Q: The target is a sulfurtransferase from a Legionellales bacterium, possibly just one domain of it: MIKEISSSEAYGILQESVDAVLIDVRTKMEYEYVGHPKDSIHIALKEPPEWKTFSSFVHDVSSLLKEKFPDVGDLPSIKIFLICRSGKRSSEAALLLEADGYKYLFNVYDGFEGDKNINGHRNLINGWRFSNLPWEQN

The starting binder is a nanobody: QVQLVESGGGLVQAGGSLRLSCAASGSVSRIHVAGWYRQAPGKQRELVAAIAYEGVTDYADSVKGRFTLSRDNAKNTVYLQMNSLKPEDTAVYYCNVRLRDEYWGQGTQVTVSS

Backbone model:
């Protein structure tokens, strides 16, 4: 089951948990130039020009978890927080991981940049950056 | 499957008040953002007010100070208190909610007579 969670709620759990990871599934360009949550791991779900879900995505997550948590015998027990721009790509990523047997999946529904306001601008009503959570740019 | 039930519209004299309600039912998890749009005859649909789950609000300039948007998360209901109504507020008002997907109400008529 995939839990819908805000950026602020996710940050709180990540700060208190040892067996948890935040995975940013946005494009490399978004991660580098728009910015990303501090201490997040980048594994893109899709990239231009194809905008097609990488067949390697689930394998790449599994490889990351083995590397980051070498002493954890049961990878599906790790809490996986997924974030994208505004919650849609991260929901897709969570569904793929659920289908592969992961059980503690969290979709950060407001994303890094959040929903658009009345003028079509993000970062003004919700999101990781709007919530003043730690973030950085490359 | 989410269904929205809107209520509270009608006819009111200028300067009056109305309170719109939008109750979400069905497979309702957390409503991430909810709000109201309106569309007057011959005009484009415009956002009137939106409220995030955490309570942050955004209002169109034309309604700031007169309209107040609130939500009751336990009842999955969104309210729009409309005070100091003007004839230019006359429109069909549509409830909009976003969970993973976006849902729209059927619309409720608000008519403000001069």
């Amino acid at each position: 089951m995939i839990k819908e969670i805000s950026s602020s709620e996710a940050y709180g759990i990540l700060q208190e948990s040892v067996d948890a990871v935040l995975i940013d599934v946005r494009t490399k360009m978004e991660y580098e130039y728009v910015g990303h949550p501090k201490d997040s791991i980048h594994i893109a779900l899709k990239e231009p020009p194809e905008w097609k879900t990488f067949s390697s995505f689930v394998h790449d997550v599994s490889s990351l978890l083995k590397e980051k948590f070498p002493d954890v015998g049961d990878l599906p027990s790790i809490k996986i927080f997924l974030i994208c721009r505004s919650g849609k790509r991260s929901s897709e990523a969570a569904l793929l991981l659920e289908a592969d047997g992961y059980k503690y999946l969290f979709n950060v529904y407001d994303g890094f940049e959040g929903d658009k306001n009345i003028n079509g601008h993000r970062n003004l009503i919700n999101g990781w950056r709007f919530s003043n959570l730690p973030w950085e740019q490359n | 499957q989410v269904q929205l039930v809107e209520s509270g519209g009608g006819l009111v004299q200028a300067g009056g008040s109305l309170r719109l309600s939008c109750a979400a039912s069905g497979s309702v998890s957390r409503i991430h953002v909810a709000g109201w749009y309106r569309q007057a005859p011959g005009k484009q649909r415009e956002l009137v007010a939106a409220i995030a789950y955490e309570g942050v609000t955004d209002y169109a300039d034309s309604v700031k100070g007169r309209f107040t948007l609130s939500r009751d998360n336990a009842k999955n209901t969104v309210y729009l208190q409309m005070n100091s109504l003007k004839p230019e507020d006359t429109a069909v008002y549509y409830c909009n909610v976003r969970l993973r997907d976006e849902y729209w109400g059927q619309g409720t008529q608000v008519t403000v007579s001069s």

How does it sit on the target?

A: All structures and binding outcomes here are computed, not measured. Numbering runs sequentially along each chain, not by an antibody scheme.

In the binder's CDR1, Arg30 forms a salt bridge with target Glu9 and, like His32, lies against target Tyr109, while Val33 meets target Asp115 and Ile125. In CDR2, Glu54 hydrogen-bonds to target Tyr109, close to the like charge of Asp110, and Val56 rests on target Ile125 and Phe130. Binder Asp58 and framework Leu47 both contact target Ile118. In CDR3, Arg98 forms a salt bridge with target Asp115.

Q: Binder Asp58 leans on target Ile118 and hydrogen-bonds to its backbone. I'm thinking about D58W. Is it worth it?

A: Probably not; binding is predicted to fall sharply. The variant has no reliable placement on the target. Tryptophan is much larger and cannot accept a hydrogen bond as a carboxylate does, and either difference could be responsible.

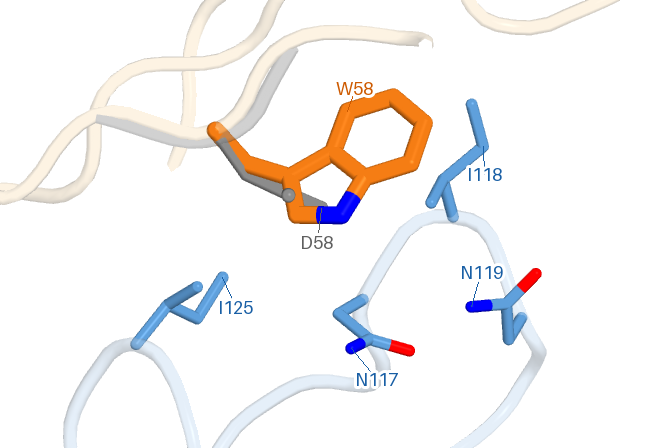
D58W overlaid on the earlier pose, with the old side chain gray, the new one orange, and target Asn117, Ile118, Asn119 and Ile125 blue. Throughout, dashed lines are the polar contacts of just the one model drawn; the text goes by what most predictions agree on, which may be fewer bonds.

Q: In CDR1, His32 lies against target Tyr109. Does H32F favor binding or disfavor it?

A: It is predicted to favor it, and this variant becomes the reference, the design to beat. Phe32 keeps the contact with target Tyr109 and also reaches Glu4, while binder Arg98 gains a hydrogen bond to the Tyr109 backbone. The larger, less polar ring probably fills this patch better.

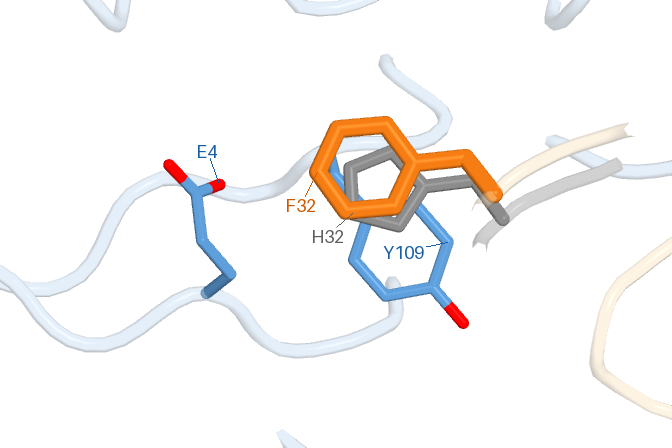
H32F beside target Glu4 and Tyr109.

Q: Val56 in CDR2 rests on target Ile125 and Phe130. True or false: V56K would outperform the reference.

A: False, the two are expected to roughly tie, so valine stays. Lysine touches the same target residues, and its hydrocarbon stem may stand in for valine on that nonpolar surface.

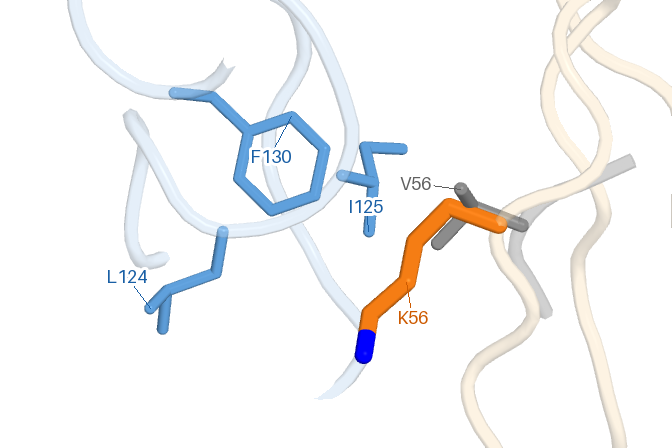
V56K with target Leu124, Ile125 and Phe130.

Q: Returning to binder Asp58 and its bond to the backbone of target Ile118, can you tell me whether D58N improves or worsens binding?

A: It worsens predicted binding greatly, leaving no trustworthy bound arrangement. Asparagine is nearly the same size as aspartate and can still form hydrogen bonds, which suggests that the charged carboxylate itself matters.

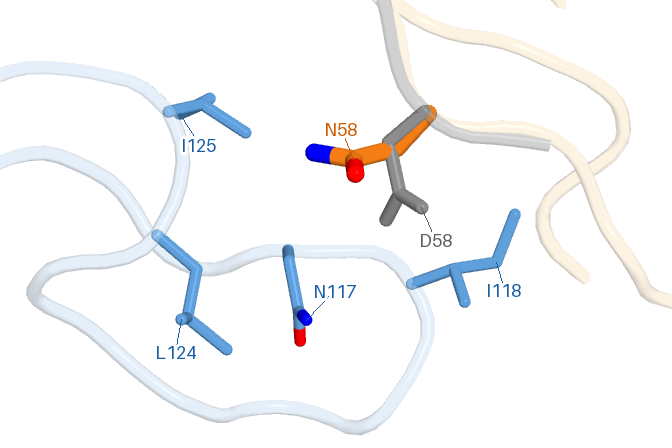
D58N overlaid on the earlier pose, near target Asn117, Ile118, Leu124 and Ile125.

Q: What about D58Q, at that same contact with target Ile118? Is it worth making?

A: Probably not; a large drop in binding is predicted, and the docking is uncertain. Glutamine removes the charge and adds length, so it may be poorly suited to reproducing the backbone hydrogen bond.

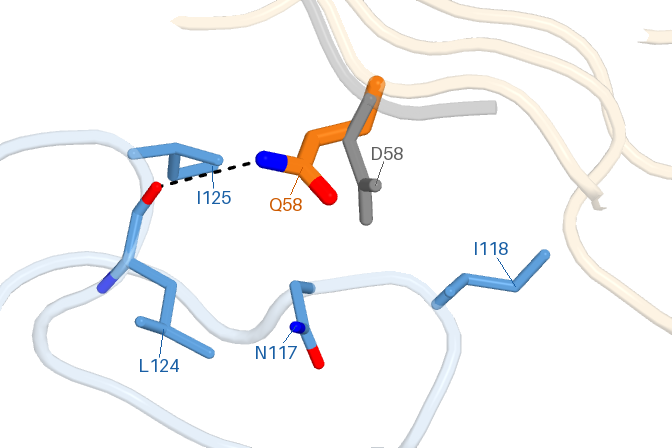
D58Q among target Asn117, Ile118, Leu124 and Ile125.

Q: In the reference, CDR3's Arg98 pairs with target Asp115 and hydrogen-bonds to the backbones of Ser86 and Tyr109. Does R98F favor binding or disfavor it?

A: It strongly disfavors it in the prediction, and no convincing complex emerges. A phenyl ring has neither a positive charge nor hydrogen-bond donors, which this polar site appears to need.

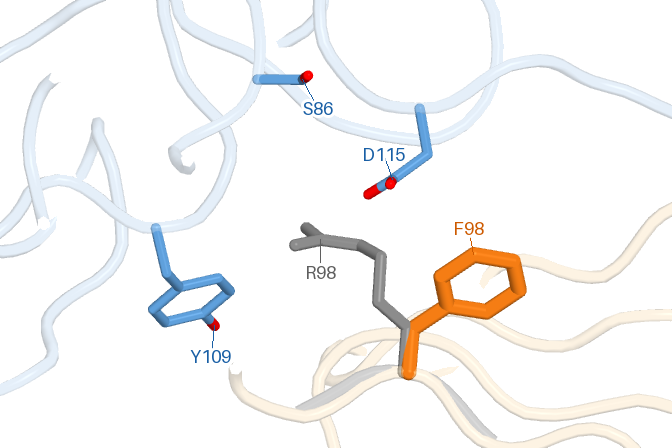
R98F overlaid on the earlier pose, with target Ser86, Tyr109 and Asp115.

Q: Also in CDR3, Arg100 makes a salt bridge with target Glu4 and a hydrogen bond to Ser91. True or false: R100S would bind better than the reference.

A: False, they are predicted to be about level, and the reference is unchanged. Ser100 only grazes target Glu4. Arginine's polar contacts seem to bring little net benefit here, perhaps because water competes well for them.

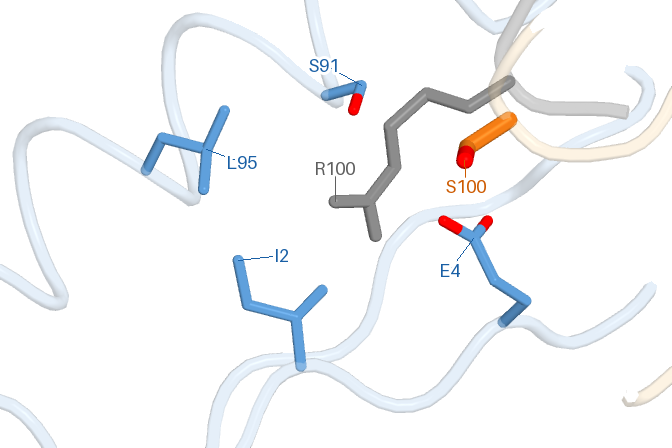
R100S with target Ile2, Glu4, Ser91 and Leu95.

Q: Binder Arg30 pairs with target Glu9, and both lies against Tyr109 and hydrogen-bonds to it. Does R30T improve or worsen binding?

A: It worsens modelled binding severely, with no dependable pose to inspect. Threonine is neutral and probably too short to span those target residues.

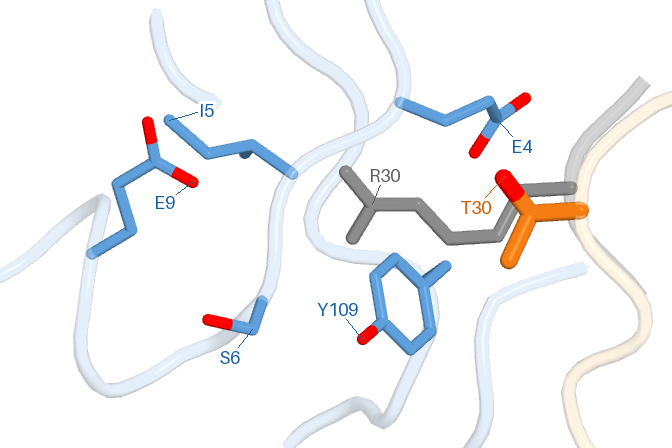
R30T near target Glu4, Ile5, Ser6, Glu9 and Tyr109.

Q: I'm considering R30H, which puts a ring where that arginine meets target Glu9 and Tyr109. Is it worthwhile?

A: Probably not; binding is expected to fall steeply, and the binder's position is again unclear. Histidine is shorter and mostly uncharged at neutral pH, so its ring likely cannot make up for the salt bridge.

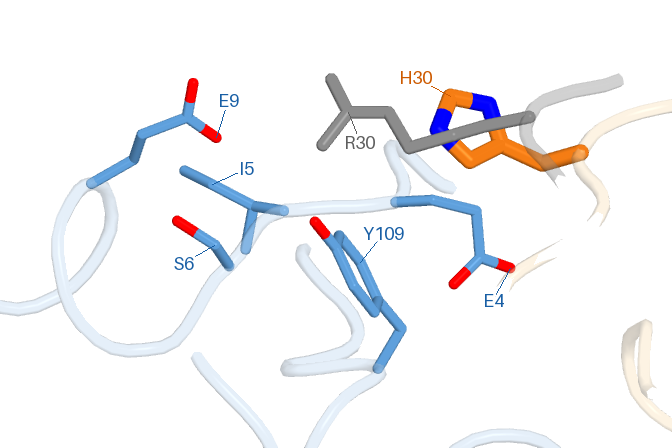
R30H near target Glu4, Ile5, Ser6, Glu9 and Tyr109.

Q: R98D reverses the binder's charge facing target Asp115 and the Ser86 and Tyr109 backbones. Is that favorable or unfavorable?

A: Highly unfavorable for predicted binding. No credible pose results, but in the reference geometry an aspartate would face a like charge and have no hydrogen to donate to backbone carbonyls.

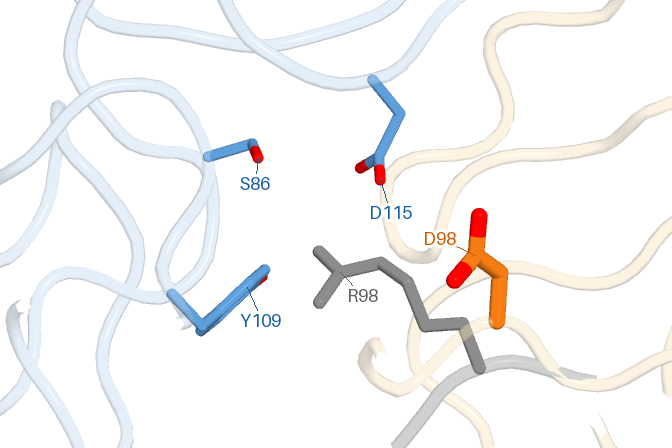
R98D overlaid on the earlier pose, beside target Ser86, Tyr109 and Asp115.

Q: Ala52 in CDR2 only brushes target Ile125 and Asn126. True or false: A52T would outperform the reference.

A: True, it is predicted to bind better, so the reference now carries H32F+A52T. Thr52 sits against target Ile125. Its small branched side chain plausibly fills a gap that alanine leaves open.

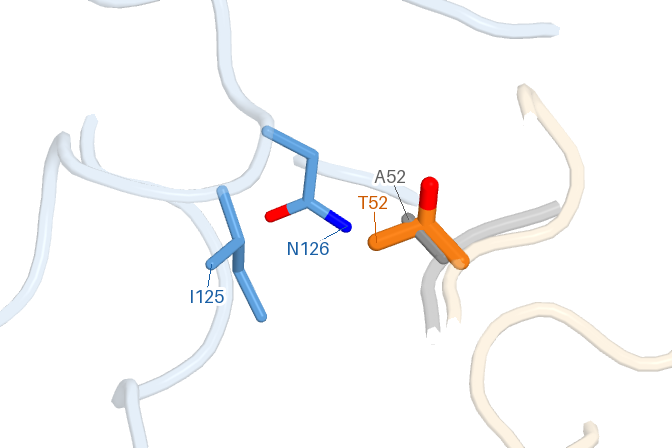
A52T beside target Ile125 and Asn126.

Q: On this reference, can you tell me whether D58H improves or worsens binding? It replaces the aspartate bonded to target Ile118's backbone.

A: It worsens computed binding by a wide margin and gives no well-defined complex. Like tryptophan, asparagine and glutamine, histidine lacks the negative charge, which again points to the carboxylate.

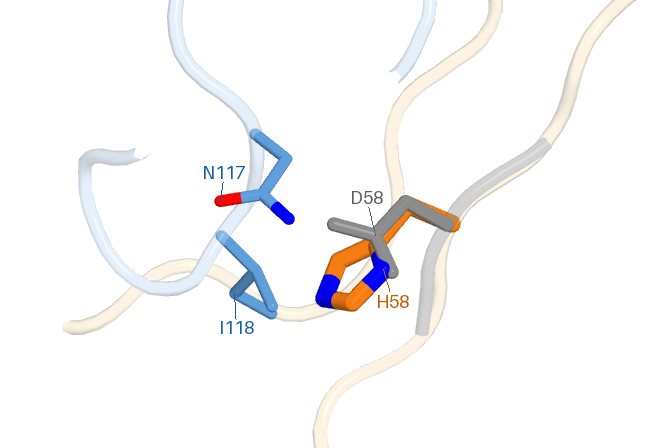
D58H overlaid on the earlier pose, with target Asn117 and Ile118.

Q: Binder Arg100 now has just its hydrogen bond to target Ser91. Is R100S worth it in this setting?

A: Not for binding; no real change is expected, and the mutation is not kept. Serine lightly touches target Glu4 and Ser91, so the arginine's hydrogen bond looks dispensable.

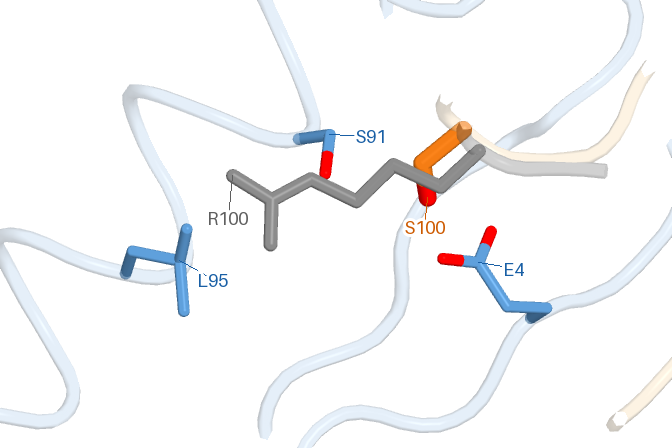
R100S with target Glu4, Ser91 and Leu95.

Q: Binder Arg98 currently holds target Asp115 and the Tyr109 backbone. Does R98S favor binding or disfavor it?

A: It is predicted to disfavor it heavily. Ser98 makes no lasting contact with the target. Since serine adds neither bulk nor a repelling charge, losing arginine's interactions seems enough to explain the drop.

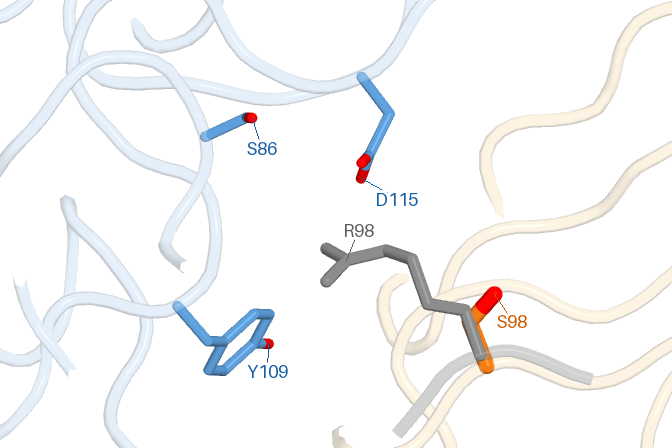
R98S with target Ser86, Tyr109 and Asp115.

Q: True or false: with Thr52 in the binder, R98F would beat the reference, replacing those same links to target Asp115 and Tyr109.

A: False, it is expected to bind far worse here too, and it cannot be placed with any certainty. Bulk is apparently no substitute for arginine's charged, hydrogen-bonding tip.

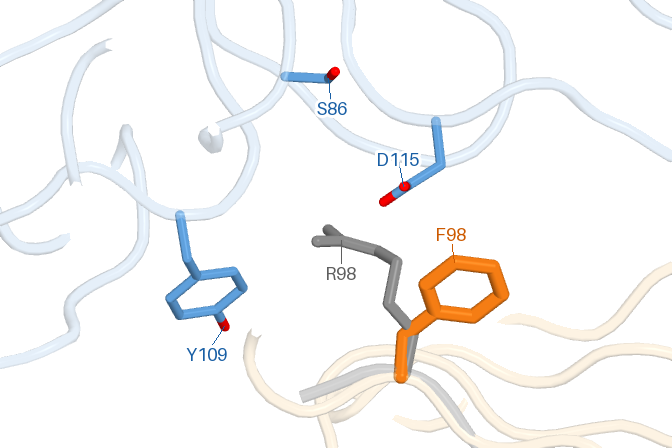
R98F overlaid on the earlier pose, near target Ser86, Tyr109 and Asp115.

Q: Binder Thr52 sits against target Ile125. Would T52M improve or worsen binding?

A: It worsens predicted binding drastically, so threonine stays. Without a reliable structure the cause is a guess, but methionine may be too long for a space that suits threonine better than alanine.

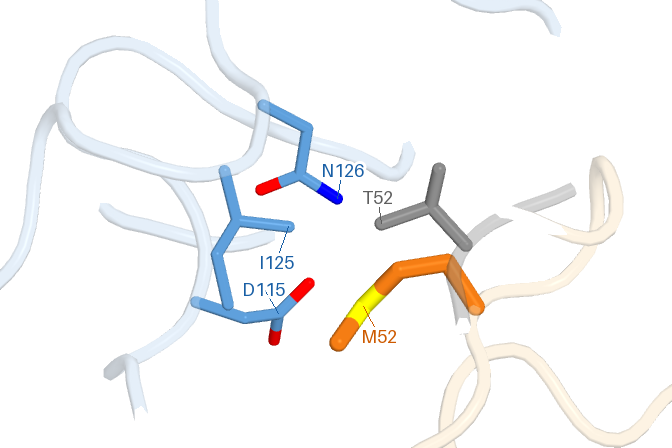
T52M among target Asp115, Ile125 and Asn126.

Q: Glu54 in CDR2 hydrogen-bonds to target Tyr109. I'm thinking about E54T. Is it worth it?

A: Probably not; a major loss of binding is predicted. Thr54 has no consistent contact with the target, and binder Arg30 also loses its hydrogen bond to Tyr109. Glutamate may both reach the tyrosine and help position that arginine.

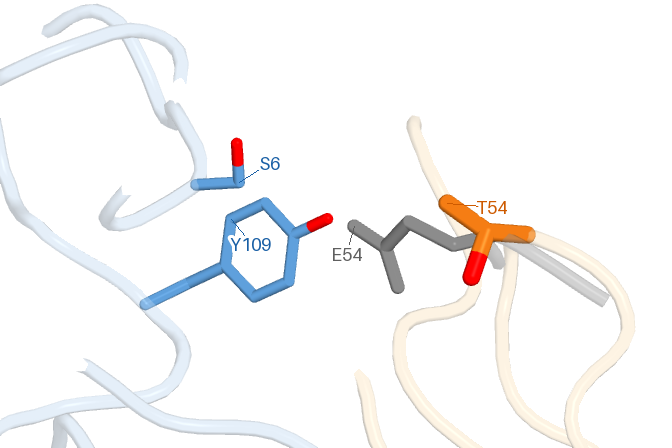
E54T near target Ser6 and Tyr109.

Q: Does R100I favor binding or disfavor it, replacing the binder arginine that hydrogen-bonds to target Ser91?

A: It is predicted to favor it, and the mutation joins the reference. Ile100 nestles against target Ser91, and binder Arg98 now presses against target Asp115 as well as pairing with its charge. Because serine makes little difference at this position, the gain probably comes from isoleucine's branched, nonpolar shape more than from removing the charge.

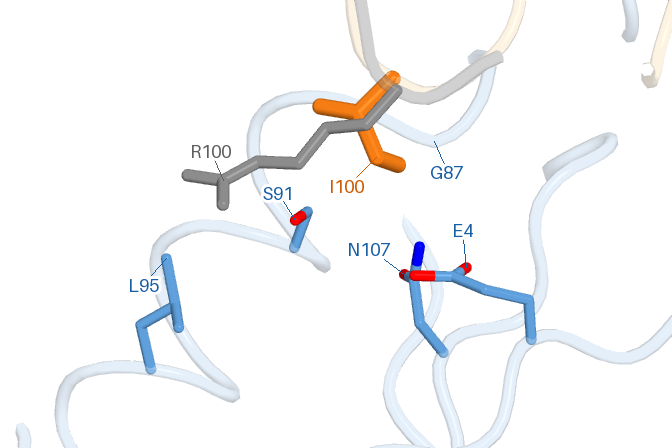
R100I with target Glu4, Gly87, Ser91, Leu95 and Asn107.

Q: Which design comes out best overall?

A: H32F+A52T+R100I, which is predicted to bind far better than the start and has a confidently modelled interface: QVQLVESGGGLVQAGGSLRLSCAASGSVSRIFVAGWYRQAPGKQRELVAAITYEGVTDYADSVKGRFTLSRDNAKNTVYLQMNSLKPEDTAVYYCNVRLIDEYWGQGTQVTVSS

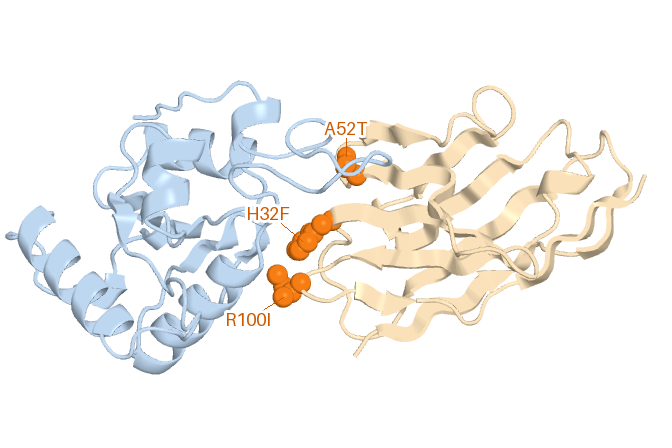
The final complex, with the target pale blue, the binder pale orange, and the side chains of binder Phe32, Thr52 and Ile100 as orange spheres.

Q: So what does this target want from a binder?

A: The predictions favor keeping the binder's charged anchors: Arg30 for target Glu9 and Tyr109, Glu54 for target Tyr109, Asp58 for the backbone of target Ile118, and Arg98 for target Asp115 and the Ser86 and Tyr109 backbones. Every replacement tried at these positions sharply lowers predicted binding, even one as modest as D58N.

Around them, the predictions favor closer packing: phenylalanine at binder position 32 against target Glu4 and Tyr109, a compact threonine at 52 against target Ile125 and Asn126, and isoleucine at 100 against target Ser91. Binder position 56 accepts valine or lysine over target Ile125 and Phe130. The changes they argue against are neutralizing or reversing an anchor's charge and putting a side chain as long as methionine at position 52.